# Designing a minibinder for an IS630 family transposase

The target is a bacterial IS630 family transposase, possibly a single domain of it.

Target sequence: MVTAERERLTRPRRLRLLFQDEARFGRISELYRCWAPPGSRPACPQQLVREAVYVFAAVSPSDGRLVAAIEPKADTATMSRFLELTAHAFPDERLIMVLDGAGWHVAKALAVPDHLRLVRQPPYSPELNPVERLWLALRQQYFANRMFATLGAVTDQLKMATEELAANPGTVRSLTLFPWIELCVL

Starting binder sequence: NKKKKLEEQAFEIELKIDVALEKKSFDDKTFDSIVDLFEAFLKKREESIKKGNFKELKKVPKKLEKLL

In silico complex, binder last:
Amino acid sequence: MVTAERERLTRPRRLRLLFQDEARFGRISELYRCWAPPGSRPACPQQLVREAVYVFAAVSPSDGRLVAAIEPKADTATMSRFLELTAHAFPDERLIMVLDGAGWHVAKALAVPDHLRLVRQPPYSPELNPVERLWLALRQQYFANRMFATLGAVTDQLKMATEELAANPGTVRSLTLFPWIELCVL
Amino acid sequence: NKKKKLEEQAFEIELKIDVALEKKSFDDKTFDSIVDLFEAFLKKREESIKKGNFKELKKVPKKLEKLL
Repeated sequence: MVTAERERLTRPRRLRLLFQDEARFGRISELYRCWAPPGSRPACPQQLVREAVYVFAAVSPSDGRLVAAIEPKADTATMSRFLELTAHAFPDERLIMVLDGAGWHVAKALAVPDHLRLVRQPPYSPELNPVERLWLALRQQYFANRMFATLGAVTDQLKMATEELAANPGTVRSLTLFPWIELCVL
Repeated sequence: NKKKKLEEQAFEIELKIDVALEKKSFDDKTFDSIVDLFEAFLKKREESIKKGNFKELKKVPKKLEKLL
């Protein structure tokens, strides 16, 4: 039996759970946890650690939707813009965004959109943030054993990688829908 | 007396969540209540991990399970 409320052509405001993180990418990729066998890992040169770009990502594990932005730095203004970008991607939903509060807990100037709420992941959380799975996949598939001549080349690679992941929500869902999250969203 | 008031508030929040689930829409007060419930769930999960109690890691409040 279908209720009259299900037949209304109204704009629903359902809930969406998002996980957020940012990661730093430089011109020489880190080979940590790449395809090399354990115990045989080559030394990774850290020649240009100062030159990097940042990727901000918010992932919805339930359906694999991904919002990403590539920025020159990770500060309050950049995070505020990213939150606004995320809110525009889900304009008809109420958003719960889980993040590591250690980097943002002092950001009194952070602009948070009206339909978005930030939730700090508790400090003792031995399981990875689902976005960490995204970072691992990004580094392994698009950055492993690569050197980039410029930060522009890194930015172009990140743009290609994030656009490809965003076009494949099934892949993103598979990477990020941890069992405990699946219990929360299904 | 304070305990009884807290239990009555928790029941009201659960009822608002049930209504929001059926309509798939809700006001800001209900949204803030759901966020509080989710934060409490994450804190309880962290406490269970610290104690090594994996039974509680698998339990999600029934109403929160439907929302997310």

Every structure and effect on binding described here comes from computation, not experiment.

## 1. Binder positions 26 and 32

Claim: a variant with F to Y at position 26 and D to E at position 32 is predicted to bind about as well as the starting design, our first baseline. True or false?

Prediction: False; it binds worse. In the binder's loop, Y26 keeps a backbone hydrogen bond to target R94 but trades packing against that residue for R14. E32, in helix 2, preserves the salt bridge to target R117. The pose shifts, and neither replacement can be singled out.

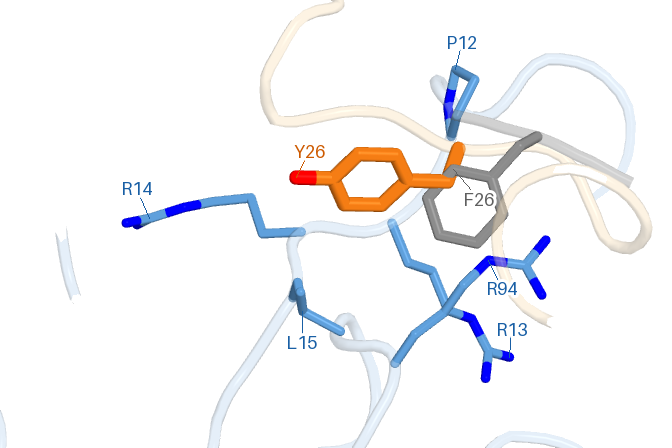
F to Y at position 26, with the old side chain gray, the new one orange, and target residues including R14, L15 and R94 blue. In every panel, a dashed line is a polar contact in that particular model; the text counts only contacts that most of the models share.

## 2. Binder positions 25, 28 and 67

Would S to W at position 25, D to T at position 28 and L to I at position 67 improve the binder?

Prediction: Probably not; it looks worse. In the baseline, loop residue S25 grazes target R13, D28 in helix 2 forms a salt bridge with target R94, and L67 in helix 4 meets target L15. Threonine cannot form that bridge, but the variant has no reliable pose to interpret.

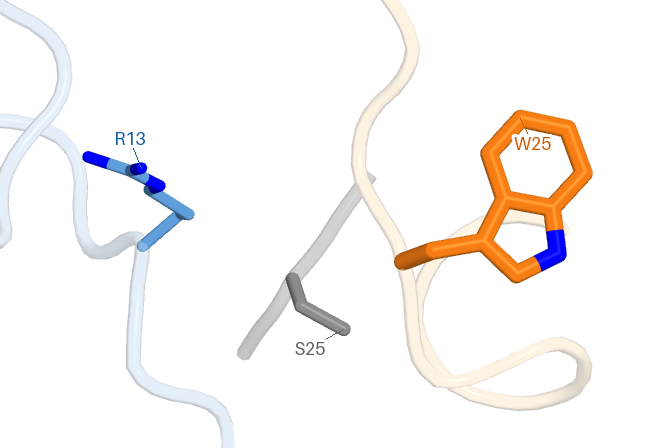
S to W at position 25, with target R13.

## 3. Binder positions 41, 42 and 43

Is predicted binding lower or higher after F to Q at position 41, L to Y at position 42 and K to N at position 43?

Prediction: Lower. All lie in helix 2. Q41 gives up packing against target W180 and C184, while Y42 reaches further, hydrogen-bonding to the backbone of target L128. Position 43 stays peripheral. The pose shifts and binder F31 leaves target I96, so lost hydrophobic contact may outweigh the gains.

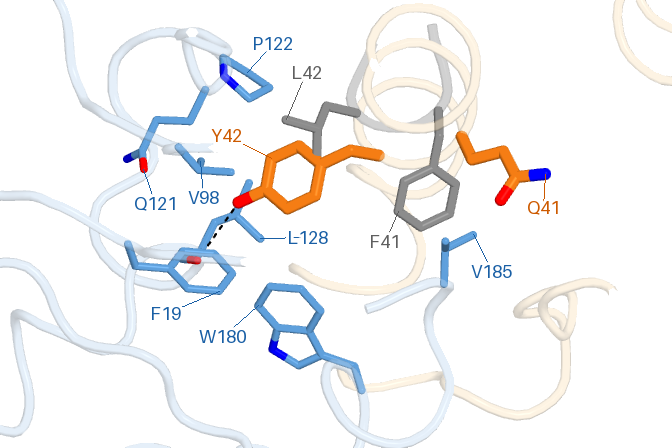
L to Y at position 42 and F to Q at position 41, with target P122, L128 and W180.

## 4. Binder positions 24, 26 and 46

Together, are K to G at position 24, F to Y at position 26 and E to D at position 46 expected to enhance affinity, reduce it or leave it unchanged?

Prediction: Affinity-enhancing, so this becomes the baseline. The loop's backbone hydrogen bond with target R13 passes from position 24 to Y26, perhaps helped by glycine's flexibility. D46, in helix 2, keeps its bond to the backbone of target Y124. As the pose shifts, binder K3 and E7 engage target Y124 and S125. Y26 also appears in variant 1, so context seems to matter.

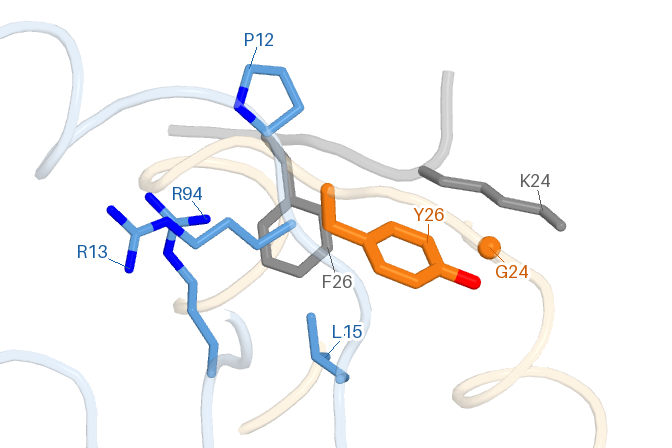
F to Y at position 26 and K to G at position 24, with target R13, L15 and R94.

## 5. Binder position 31

Claim: F to L at position 31 leaves predicted binding about the same. True or false?

Prediction: False; the variant binds far worse. F31, in helix 2, nestles among target L15, R94, L95, I96, H115 and R117. Leucine loses L95 and H115, suggesting that this patch needs the ring's broad surface.

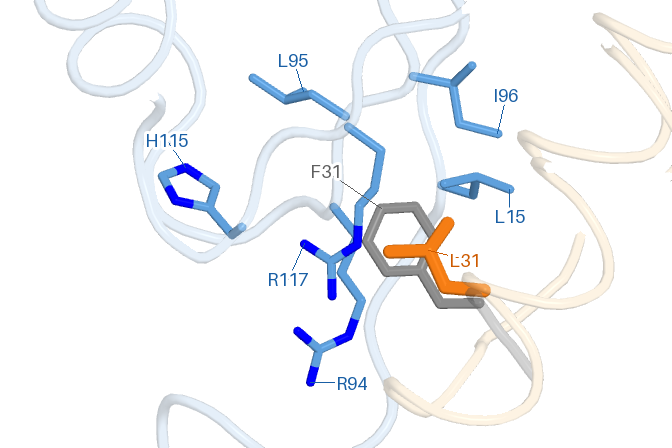
F to L at position 31, with target L15, L95, I96 and H115.

## 6. Binder position 10

Would A to M at position 10 make the binder better?

Prediction: Probably not; it looks far worse. A10, in helix 1, only brushes target L128, and methionine finds no lasting partner. Binder K3 and E7 lose their hydrogen bonds to target Y124 and S125, so the extra bulk may disturb how the helix sits.

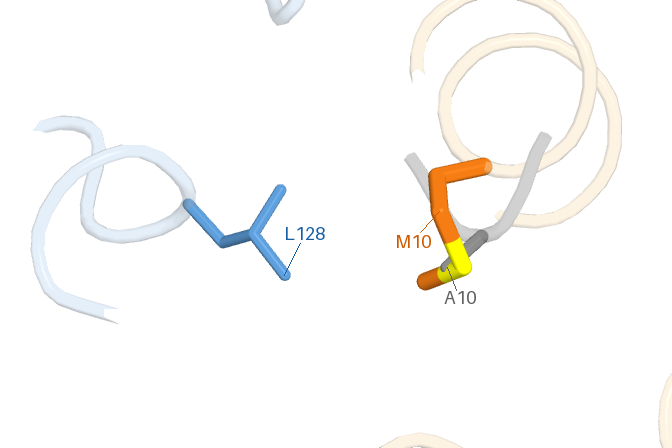
A to M at position 10, with target L128.

## 7. Binder positions 7, 25 and 50

Is modelled binding lower or higher after E to N at position 7, S to W at position 25 and K to T at position 50?

Prediction: Much lower. In the baseline, E7 in helix 1 hydrogen-bonds to target S125, loop residue S25 bonds to the backbone of target R13, and K50 in helix 2 rests against target Y124. The variant's placement is uncertain, as in variant 2, which makes their shared W25 a suspect.

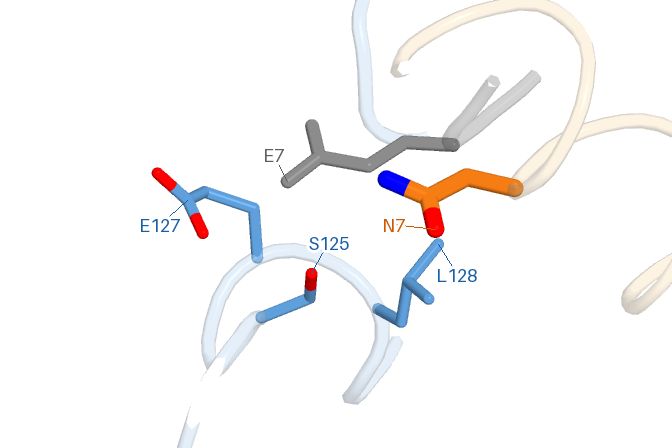
E to N at position 7, with the variant laid onto the baseline pose beside target S125, E127 and L128.

## 8. Binder position 18

Categorise the predicted effect of D to I at position 18: affinity-enhancing, affinity-reducing or affinity-neutral.

Prediction: Affinity-enhancing, and the baseline now includes I18. This helix 1 position loses its hydrogen bond to target S62 but stays against target L17, which plausibly prefers a hydrocarbon neighbour to a charge. The pose shifts, and binder K4 gains a salt bridge with target E127.

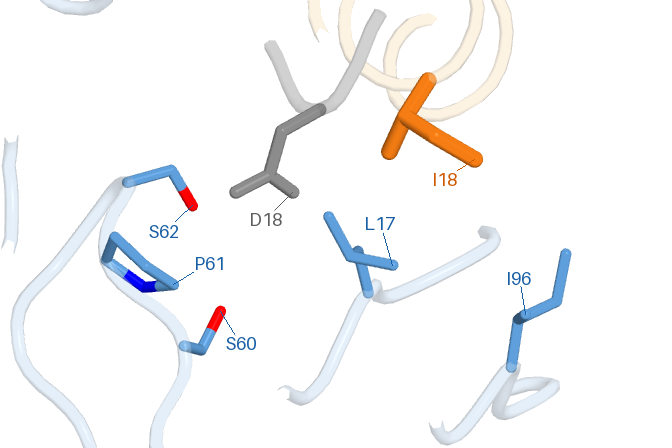
D to I at position 18, with target L17 and S62.

## 9. Binder positions 8, 16 and 35

Claim: E to K at position 8, K to R at position 16 and V to H at position 35 together leave predicted binding about the same. True or false?

Prediction: False; the variant binds far worse. In helix 1, K8 makes fuller contact with target L128, and R16 retains target C184. In helix 2, H35 keeps target R117 but loses I96. A polar ring may suit that hydrophobic spot poorly, though its effect is not isolated.

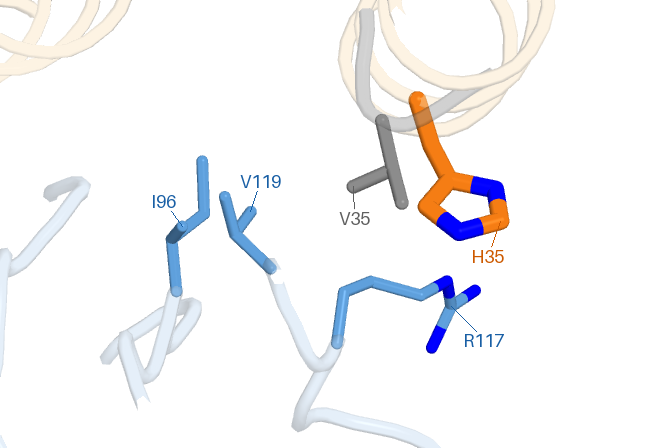
V to H at position 35, with target I96, R117 and V119.

## 10. Binder position 4

Would K to A at position 4 improve the binder?

Prediction: Probably not; it looks worse. K4, in helix 1, lies against target E127 and forms a salt bridge with it. Short, uncharged alanine does neither, which probably explains the decline.

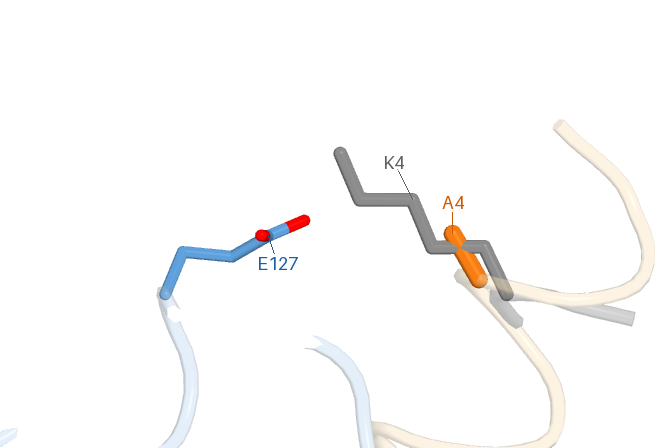
K to A at position 4, with target E127.

## 11. Binder positions 12, 18 and 22

Is predicted binding lower or higher after E to D at position 12, I to V at position 18 and E to D at position 22?

Prediction: Much lower. Each replacement shortens a helix 1 side chain. V18 still touches target L17, but D12 loses target W180. D22 bonds to target S62, abandoning L15, R16 and the backbone of L17. Reach may matter as much as charge here.

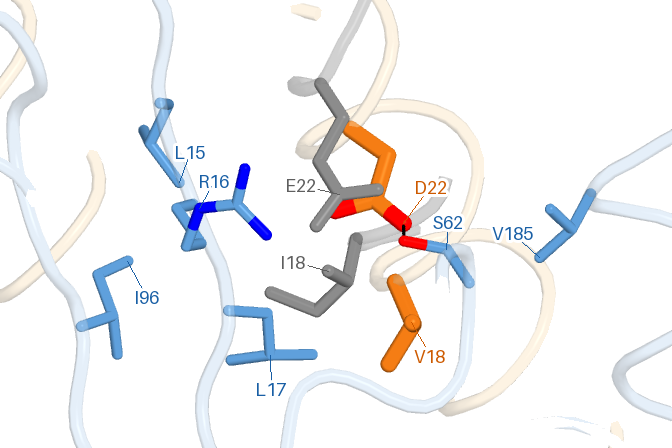
E to D at position 22 and I to V at position 18, with target L15, R16, L17 and S62.

## 12. Binder positions 25, 34 and 39

How would you categorise the expected effect on affinity of S to A at position 25, I to E at position 34 and E to S at position 39?

Prediction: Strongly affinity-reducing. The binder adopts a different pose, with loop position 25 leaving target P12 and R13 and merely skimming R11. In helix 2, position 34 loses its light touch on target L15, and position 39 loses target V119. A charge near L15 may be unwelcome, but the causes are entangled.

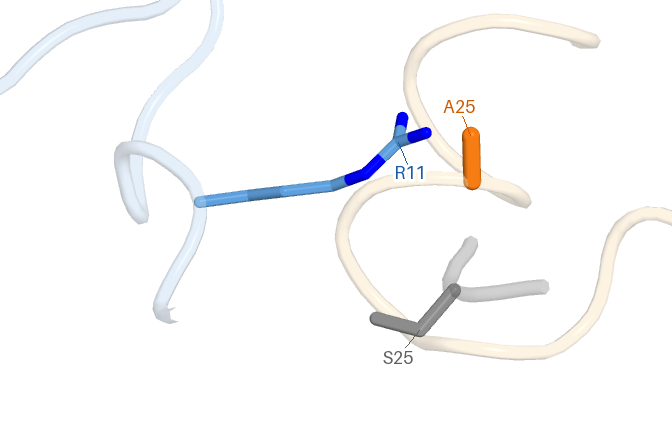
S to A at position 25, with the old binder laid onto the new pose beside target R11.

## 13. Binder position 42

Claim: the variant with L to M at position 42 and the baseline are predicted to bind about equally. True or false?

Prediction: False; the variant binds far worse. L42, in helix 2, spans target V119 and P122, whereas methionine keeps only V119. Binder E8 also comes close to the like-charged target E127. Leucine's branched shape may seat the binder better.

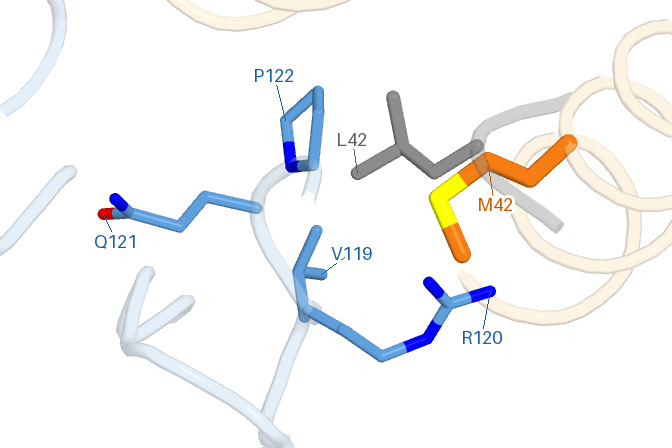
L to M at position 42, with target V119 and P122.

## 14. Binder positions 18, 25 and 38

Would I to V at position 18, S to P at position 25 and F to W at position 38 make the binder better?

Prediction: Probably not; it looks far worse. In the baseline, I18 in helix 1 contacts target L17, loop residue S25 contacts target P12 and R13, and F38 in helix 2 contacts target V119. The variant cannot be placed with confidence, so contacts offer no explanation.

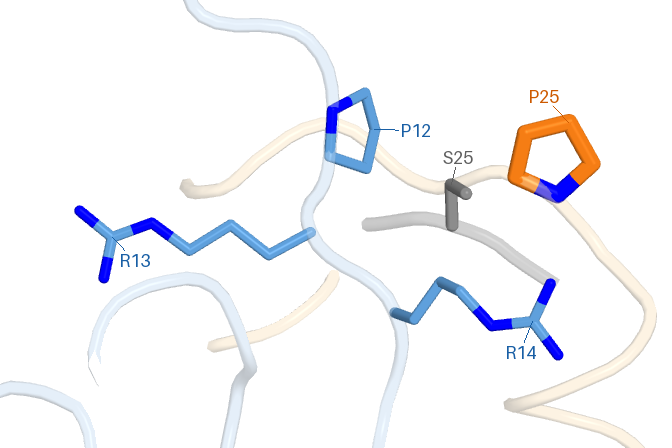
S to P at position 25, with target P12, R13 and R14.

## 15. Binder positions 7 and 25

Is computed binding lower or higher after E to V at position 7 and S to P at position 25?

Prediction: Much lower. In helix 1, V7 touches target P122, but its nonpolar side chain cannot replace glutamate's hydrogen bonding to target S125. In the loop, P25 loses target P12 and R13, perhaps because proline restricts the backbone. Either change could contribute.

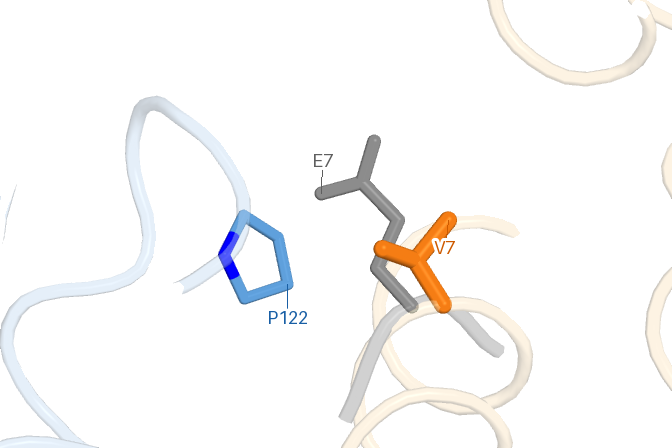
E to V at position 7, with the old binder laid onto the new pose beside target P122.

## 16. Binder position 22

Categorise the predicted effect on affinity of E to D at position 22 alone: enhancing, reducing or neutral.

Prediction: Strongly affinity-reducing. As in variant 11, this helix 1 residue turns to target S62 and loses L15, R16 and the hydrogen bond to the backbone of L17. The charge is unchanged, so glutamate's extra length appears to be what counts.

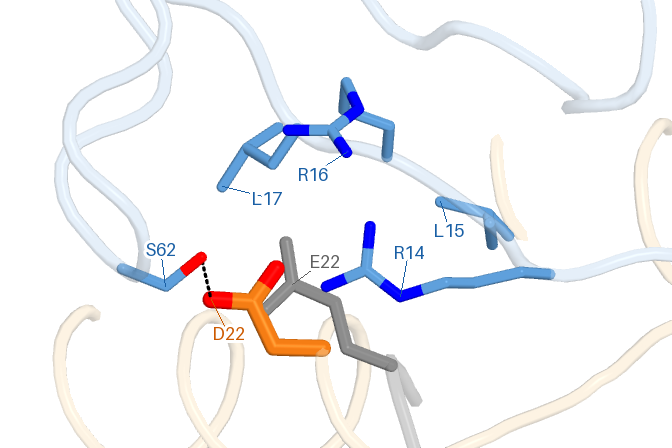
E to D at position 22, with target L15, R16, L17 and S62.

## 17. Binder positions 11 and 39

Claim: F to M at position 11 with E to S at position 39 leaves predicted binding about the same. True or false?

Prediction: False; the variant binds better, and both replacements are kept. In helix 1, M11 retains target F19 and Y124 while exchanging L128 and F178 for P130 and W180. In helix 2, S39 stays against target V119. Flexible methionine may fit this aromatic patch better, but neither replacement is tested alone.

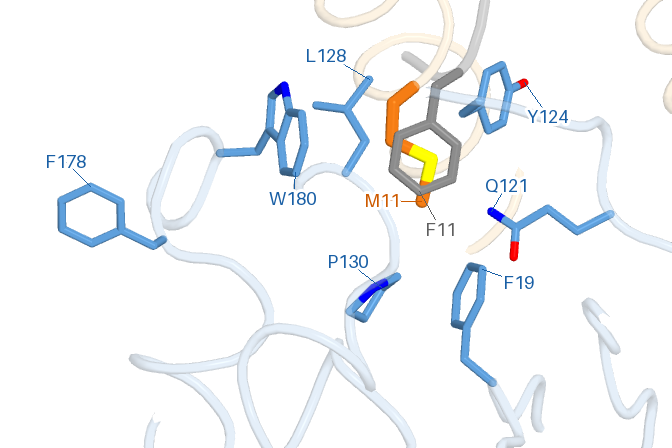
F to M at position 11, with target F19, Y124, P130 and W180.

## The best design

Variant 17 is the best overall, with a confidently modelled interface and far better predicted binding than the start. It carries binder residues M11, I18, G24, Y26, S39 and D46.

Final binder sequence: NKKKKLEEQAMEIELKIIVALEKGSYDDKTFDSIVDLFSAFLKKRDESIKKGNFKELKKVPKKLEKLL

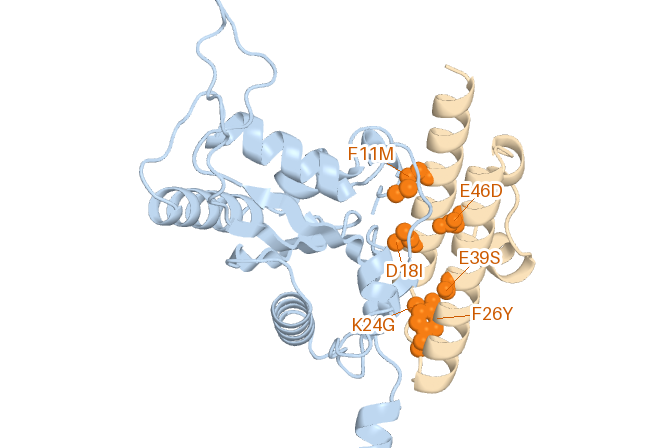
The final complex, with the target pale blue, the binder pale orange and side chains that differ from the start shown as orange spheres.

## What this target wants

The predictions favor hydrophobic side chains of particular shapes: phenylalanine at binder position 31 against target L15, L95 and I96, isoleucine at 18 against target L17, and leucine at 42 against target P122. With less direct support, they favor valine at 35 against target I96 and methionine at 11 among target F19, Y124 and W180.

Polar contacts complete the modelled interface. Lysine at binder position 4 pairs with target E127, and glutamate at 22 reaches the backbone of target L17. Though not tested individually, binder E7 bonds to target S125, binder Y26 makes backbone bonds with target R13 and R94, and binder D32 and D46 pair with target R117 and R120.

The predictions argue against shortening binder positions 4, 22 or 31, and against methionine at 10 or 42. Binder S25 also seems worth keeping: every variant that replaces it fares worse, although each carries other replacements too.